# Side-chain substitutions in an antibody Fv against a DUF2653 protein

The target, a DUF2653 family protein from the Bacillus subtilis group: MRLLLNEQEVINGICVGTAKRYIEEPENVDVDSVTYSRSEGFTAKASCNGTFGLMELVTQREIEEGIKQFLHDYHCFRPDLIELELKFHKKDGVFAEVSVNE

The starting Fv: VH: EVQLVESGGALVQPGRSLRLSCAASGFDIDDYNMHWVRQAPGKGLEWVSGIDPIRGRKGYADSVKGRFTISRDNAKNSLYLQVNSLRAEDTALYYCVKGYVLLSPELGEAIYSDYWGQGTLVTVSS VL: DIVMTQFPLSLPVTPGEPASISCRSSQSLQVNDGYSLLDWYLQKPGQSPQLLIYLASNRASGVPDRFSGSGSGTDFTLKISRVEAEDVGVYYCMQIYRGWTFGQGTRLEIK

Backbone model:
Amino acid sequence: MRLLLNEQEVINGICVGTAKRYIEEPENVDVDSVTYSRSEGFTAKASCNGTFGLMELVTQREIEEGIKQFLHDYHCFRPDLIELELKFHKKDGVFAEVSVNE
Amino acid sequence: EVQLVESGGALVQPGRSLRLSCAASGFDIDDYNMHWVRQAPGKGLEWVSGIDPIRGRKGYADSVKGRFTISRDNAKNSLYLQVNSLRAEDTALYYCVKGYVLLSPELGEAIYSDYWGQGTLVTVSS
Amino acid sequence: DIVMTQFPLSLPVTPGEPASISCRSSQSLQVNDGYSLLDWYLQKPGQSPQLLIYLASNRASGVPDRFSGSGSGTDFTLKISRVEAEDVGVYYCMQIYRGWTFGQGTRLEIK
Repeated sequence: MRLLLNEQEVINGICVGTAKRYIEEPENVDVDSVTYSRSEGFTAKASCNGTFGLMELVTQREIEEGIKQFLHDYHCFRPDLIELELKFHKKDGVFAEVSVNE
Repeated sequence: EVQLVESGGALVQPGRSLRLSCAASGFDIDDYNMHWVRQAPGKGLEWVSGIDPIRGRKGYADSVKGRFTISRDNAKNSLYLQVNSLRAEDTALYYCVKGYVLLSPELGEAIYSDYWGQGTLVTVSS
Repeated sequence: DIVMTQFPLSLPVTPGEPASISCRSSQSLQVNDGYSLLDWYLQKPGQSPQLLIYLASNRASGVPDRFSGSGSGTDFTLKISRVEAEDVGVYYCMQIYRGWTFGQGTRLEIK
């Protein structure tokens, strides 16, 4: 099965993953933007714990883990069966192509 | 070079108001958590207020809620603290603080460091 | 409201000897990755505070390796393996789990 996740759904994945890491609710995580560079890949800046205590630069691996966690929690997919690829279009921003292997 | 320069501290009577300013250079304040921390003479550190860079969410210590207002002006790269209804217990050196950012939590060694200004003194005396 | 409590509040030390400062939080500061959201600061006489240790155990840039942090959850310790004259000042623990809260401070003095 194949899915496309838009930028907001990618951001939701970052919020879920970050919230899980810091024992917080996803609504208390804010994500600035997802950016891309050749040296670091996809990254995002997040305000963790929904307060002023911590700020984090979220790595591509952590973004991908967050998306898998989001798909597991909200759509009942098994994370170990998910393959995903982050992509960027100037018009549409960041998105994820997701394949679920059974 | 990172710098934070606080100003606006003064000697004032109880019930009066001041506006504290913090001019930042060497970084953009819309990239970091920014804070005010105060220290009464001979006493410990007390967090007063913070503002986040993403949504501009504001936080306050219970001791100052309703009397103090944090704000920033990204065009001037400046942080402010409006301090109203001042009391004797608000007498302190007020620091402007840039929070750090964690770059690699798995490694634990990579951060964009915090920075503290030199402070501006507020004295509330009757 | 997270309360941070330090022990001792005053710590006289002979130069060259070790020092240990304890910090306790009223609730756990530990996150799922195993880190604890607890920092240590040093304020030298007449100076602004300087970060020493972040996330309980990581030395900030430029901090000598005689400083070490340990602990997790609610109980944390800062150790100085050999105290030097430049280590004089007030040490604060600070939680960053929900806003910022400082301990009362521990004044380290050379006896």

The site centred on target F52 through L57, flanked by acidic D30 and D32, basic K45 and R61, and a helical patch at R21 and Y22. Numbering is sequential along each chain. All structures and binding outcomes here were computed, and none was measured. Each variant was compared with the template, the best design up to that point.

## Variant 1

Heavy-chain D31L and R57Q removed salt bridges to target K45 and D30, respectively, while light-chain D33E lengthened a residue lying against target R21. Predicted affinity fell sharply. No reliable pose emerged; losing two charge pairs at once may have contributed.

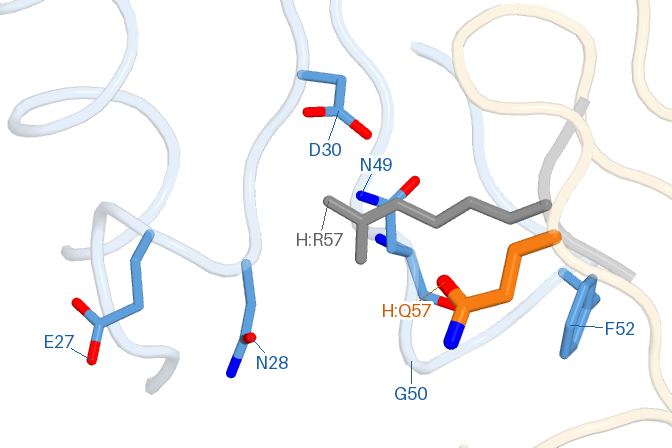
Heavy-chain R57Q near target D30 and F52, with the old side chain gray, the new one orange and target residues blue. Dashes in these pictures mark polar contacts in a single prediction; the text counts only contacts that most of the models share.

## Variant 2

Heavy-chain P53I and I54L altered two neighbours of target M55, with I54 also covering D30 through D32 and A46. Light-chain R98T removed a salt bridge to target E24. This came out far behind in the prediction, with no dependable pose to explain why.

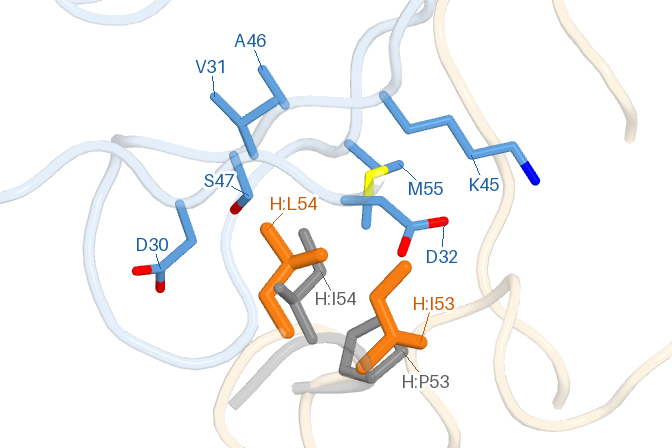
Heavy-chain I54L and P53I near target D30, D32 and M55.

## Variant 3

Heavy-chain D52P replaced a contact with target F52, and L102E changed a leucine that touched target L54 and hydrogen-bonded to the M55 and L57 backbone. Light-chain Y97G changed a residue whose backbone bonded to target N49. The combination was predicted to impair binding severely. Its pose was uncertain, though charge beside a hydrophobic strand was one plausible cost.

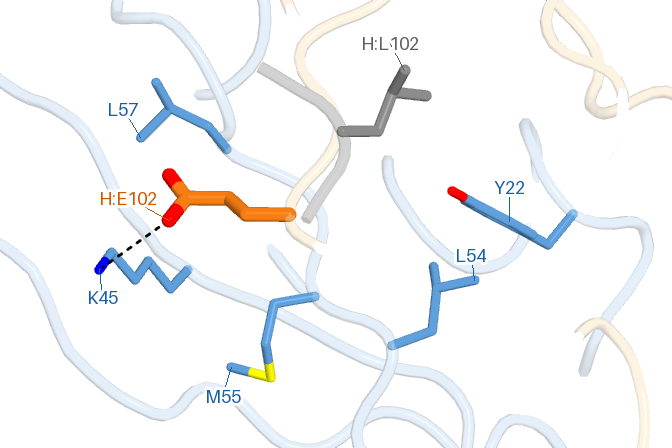
Heavy-chain L102E near target L54, M55 and L57.

## Variant 4

Three light-chain substitutions came together: V31S against target Y22, Y97D at the bond to target N49, and G99N, where glycine had grazed target T51 and G53. The variant ranked worse. All three new residues made only faint contact, and light-chain N32 lost target K20 and R21, suggesting a loosened light chain.

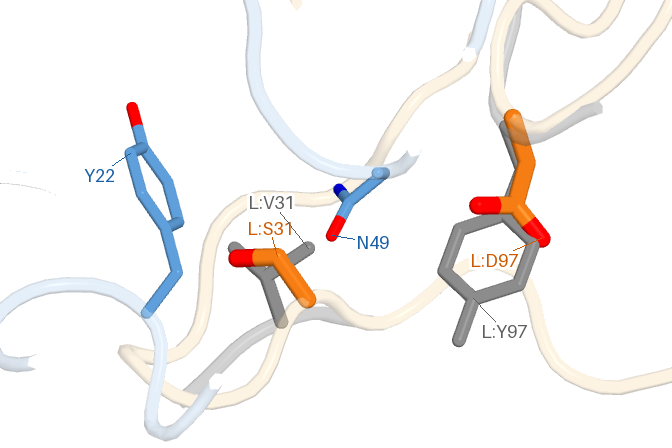
Light-chain Y97D and V31S near target Y22 and N49, with the old binder overlaid on the new pose.

## Variant 5

Heavy-chain G50K enlarged a residue just brushing target F52, and L102Y enlarged the leucine on target L54. Light-chain I96T changed a contact with target G53. Predicted affinity dropped steeply. Crowding was possible, but the complex could not be modelled with confidence.

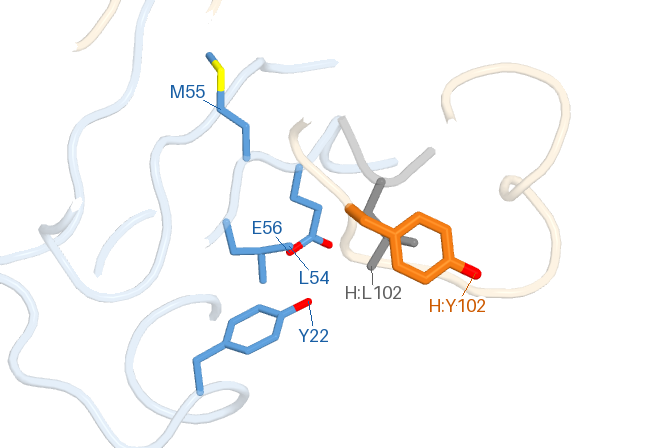
Heavy-chain L102Y near target L54, M55 and E56, with the variant overlaid on the earlier pose.

## Variant 6

Heavy-chain L107Y and light-chain G34L changed residues without steady target contact, and light-chain Y97R revisited the backbone bond to target N49. Predicted affinity rose, making this the template.

Y107 settled against target T59, L34 stayed clear, and R97 kept its bond while adding one to the target Y22 backbone. Heavy-chain V101 gained a backbone bond to target M55, although heavy-chain D31 lost target K45. Longer reach at 97 and a ring at 107 may both have helped.

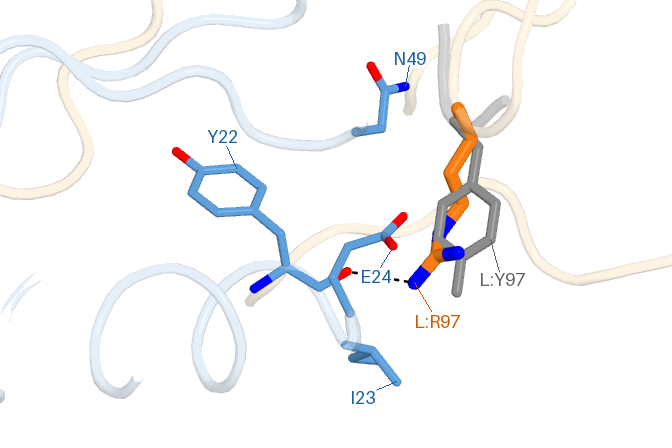
Light-chain Y97R near target Y22, E24 and N49.

## Variant 7

Light-chain R98Q alone removed a salt bridge to target E24 and a hydrogen bond to the target I23 backbone. It ranked about level, and the template stayed. Glutamine only skimmed target G50, so those bonds apparently contributed little, as is common for exposed charge pairs.

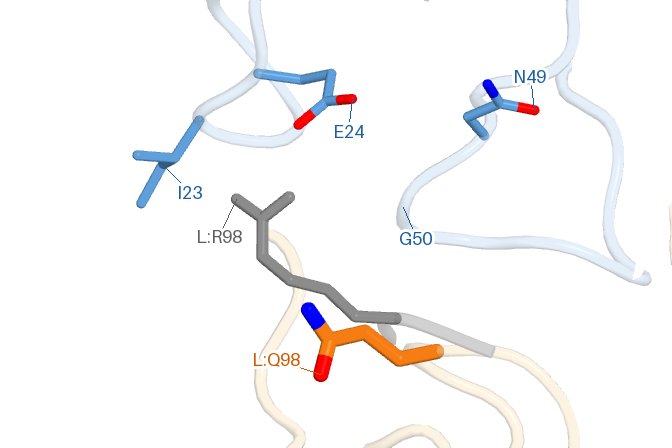
Light-chain R98Q near target I23, E24 and G50.

## Variant 8

Heavy-chain P105F replaced a CDR-H3 proline resting on target E56. This single substitution was predicted to improve binding and was carried forward. Phenylalanine kept E56 and also reached target R21 and Y22. Its broad ring probably covered surface that proline could not, outweighing the loss of heavy-chain L103's contact with Y22 and N33's bond to target G53.

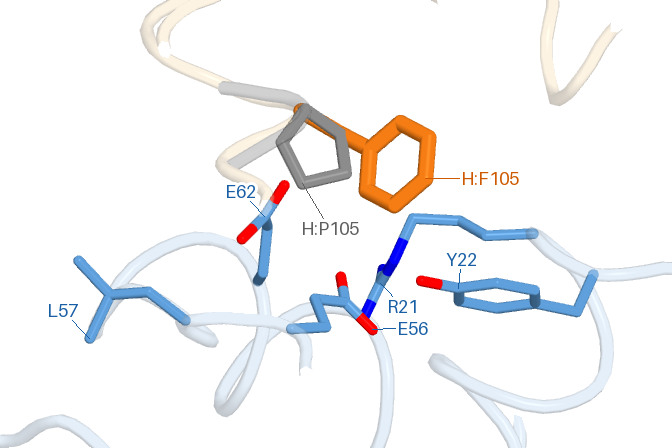
Heavy-chain P105F near target R21, Y22 and E56.

## Variant 9

Heavy-chain P53I, at the fringe of target M55, was combined with light-chain L37H, against target L54, and W100L, whose tryptophan bonded to the target F52 backbone. The variant ranked much worse. The new residues all touched those same partners, but leucine could not supply tryptophan's hydrogen bond, and polar histidine may have suited L54 poorly.

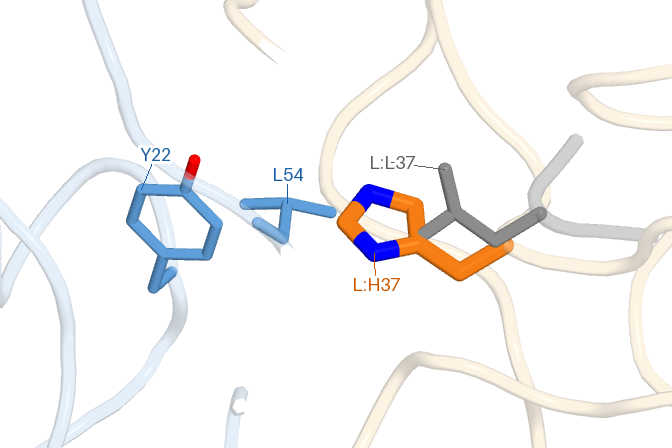
Light-chain L37H near target Y22 and L54.

## Variant 10

In the heavy chain, N33S changed a contact with target G53, R57I removed bonds to target D30 and E27, and L103Y changed a residue backbone-paired with target M55 and L57. Predicted affinity fell a long way.

S33 moved to target F52 and I57 made little contact. Y103 touched L57 without the backbone bonds, and heavy-chain V101 lost its own bond to M55. Disrupted strand pairing and the missing salt bridge were both likely costs.

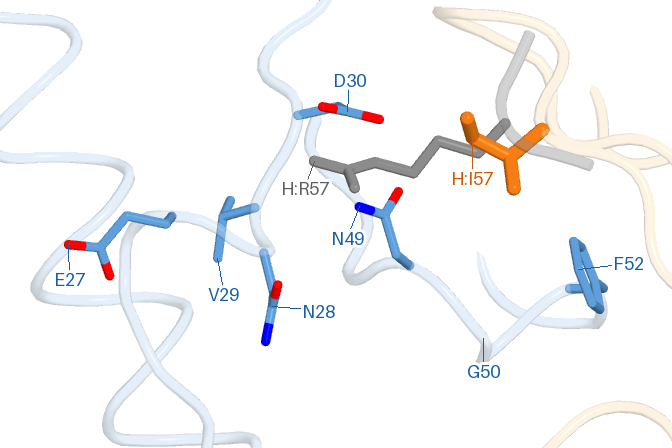
Heavy-chain R57I near target E27, D30 and F52.

## Variant 11

Heavy-chain I29L changed a residue off the interface, D52S one against target F52, and P53E one scarcely reaching target M55. The set came out ahead in the prediction and became the template.

L29 remained out of contact, and S52 kept F52. E53 lay against M55 and formed a salt bridge with target K45, despite the nearby negative charge of target D32. Heavy-chain W47 also gained F52. Moving the acid from 52 to 53 plausibly gave it a better partner, though neither substitution was tested alone.

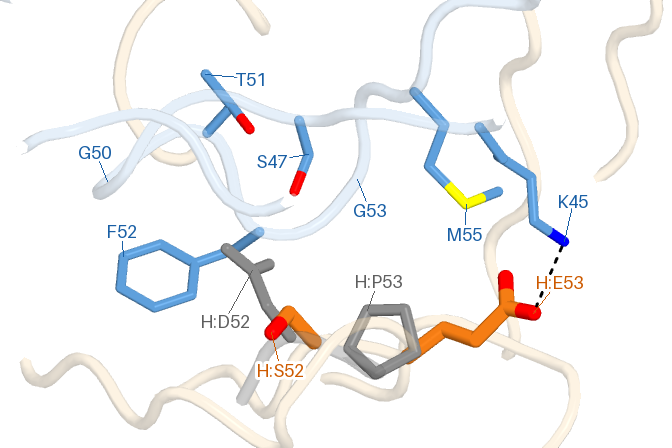
Heavy-chain D52S and P53E near target K45, F52 and M55.

## Variant 12

Heavy-chain G99F and D114V changed residues with no steady target contact, and light-chain R98Y gave up the salt bridge to target E24. It ranked better, and all three were kept. F99 lay against target G53, V114 made no steady contact, and Y98 grazed target G50. A ring covering the backbone that glycine leaves exposed was a plausible, unisolated source of the gain.

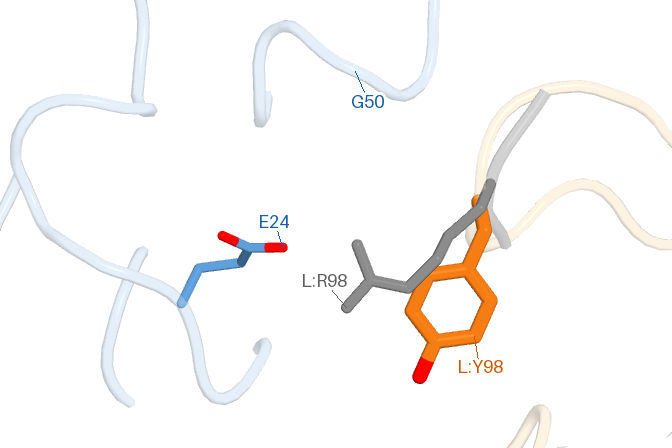
Light-chain R98Y near target E24 and G50.

## Variant 13

Heavy-chain L102H alone replaced the leucine now nestled among target K45, M55, E56 and L57. Predicted affinity plunged. Histidine kept all four neighbours and even bonded to the L57 backbone, while heavy-chain W47 lost target F52 and L103 lost target L54. The contacts hardly explained so large a fall; burying a polar ring where leucine fitted was probably costly.

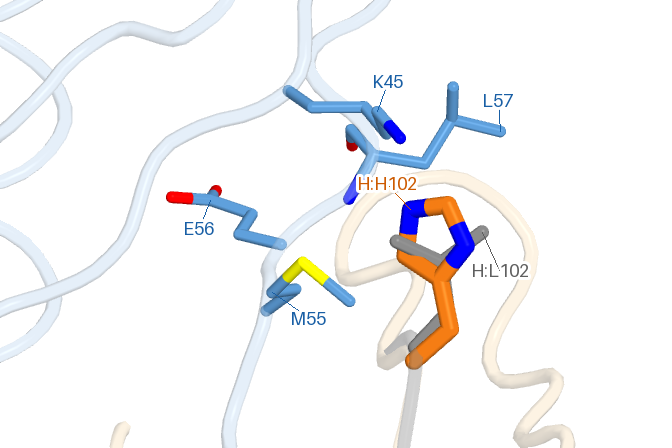
Heavy-chain L102H among target K45, M55, E56 and L57.

## Variant 14

Heavy-chain N33L removed a hydrogen bond to the target G53 backbone, and S52T enlarged a residue at the margin of target F52. Heavy-chain I54V shortened the side chain spanning target D30 through D32, K45, A46 and M55. These were predicted to impair binding.

L33 touched target F52 and M55, and T52 bonded to target D32, but V54 met only target S33. CDR-H2 seemed to have slipped, and its new bonds apparently did not compensate.

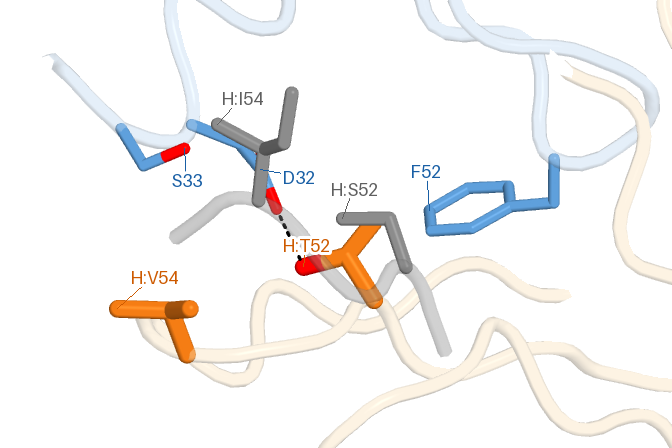
Heavy-chain I54V and S52T near target D32, S33 and F52, with the old binder overlaid on the new pose.

## Variant 15

Heavy-chain N33S and F99R replaced two contacts with target G53, and L102E changed the leucine beside target M55 and L57. The variant came out behind in the prediction. S33 and R99 hardly touched the target. E102 paired with target K45 while heavy-chain E53 lost that bridge, so the design seemingly traded one charge pair for another and gave up nonpolar contact.

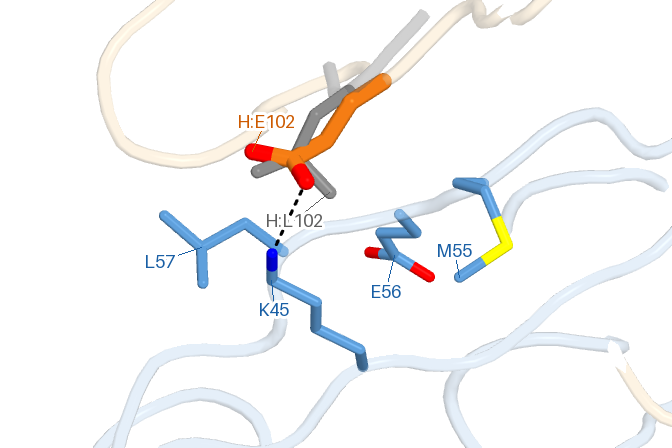
Heavy-chain L102E near target K45, M55 and L57.

## Variant 16

Heavy-chain E53I removed the bridge to target K45, and I54E put an acid into the broad contact around target D30 through D32. Light-chain G99F enlarged a residue backbone-bonded to target G50. It ranked worse.

Light-chain F99 kept its bond and gained target F52. However, I53 only brushed target D32, and E54 was left against that same acid, where repulsion and lost packing probably both hurt.

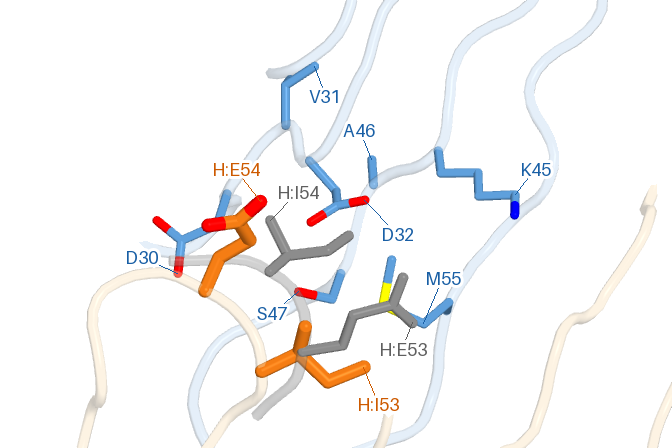
Heavy-chain I54E and E53I near target D30, D32, K45 and M55.

## The resulting design

Variant 12 was the best overall, ranking far better than the start, with a confidently predicted interface. It carried heavy-chain I29L, D52S, P53E, G99F, P105F, L107Y and D114V, plus light-chain G34L, Y97R and R98Y.

Its sequence: VH: EVQLVESGGALVQPGRSLRLSCAASGFDLDDYNMHWVRQAPGKGLEWVSGISEIRGRKGYADSVKGRFTISRDNAKNSLYLQVNSLRAEDTALYYCVKFYVLLSFEYGEAIYSVYWGQGTLVTVSS VL: DIVMTQFPLSLPVTPGEPASISCRSSQSLQVNDLYSLLDWYLQKPGQSPQLLIYLASNRASGVPDRFSGSGSGTDFTLKISRVEAEDVGVYYCMQIRYGWTFGQGTRLEIK

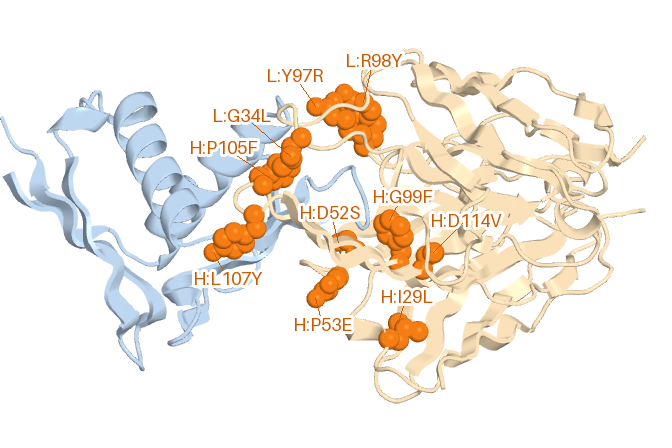
The final complex, with the target pale blue, the binder pale orange and side chains changed from the start as orange spheres.

## What this target wants

The predictions favored a nonpolar CDR-H3 running along the target's L54 to L57 strand, with heavy-chain V101 and L103 making backbone bonds and leucine at 102. The clearest single-position lessons were to keep that leucine rather than histidine, and to put phenylalanine at heavy-chain 105 against target R21 and Y22.

Grouped substitutions gave weaker support for heavy-chain rings at 99 and 107, over target G53 and T59, and for asparagine at 33 bonding to G53. In CDR-H2, the favored pattern was serine at 52, glutamate at 53 facing target K45, isoleucine at 54, and arginines at 55 and 57 facing target D30. Light-chain V31 and L37 supplied nonpolar contact with target Y22 and L54, and R97 reached the Y22 backbone, whereas the bridge from light-chain 98 to target E24 appeared dispensable.

The predictions argued against polar or charged replacements at heavy-chain 102, an acid at heavy-chain 54 beside target D32, and changes that disturbed the strand pairing, even when they added a hydrogen bond or salt bridge.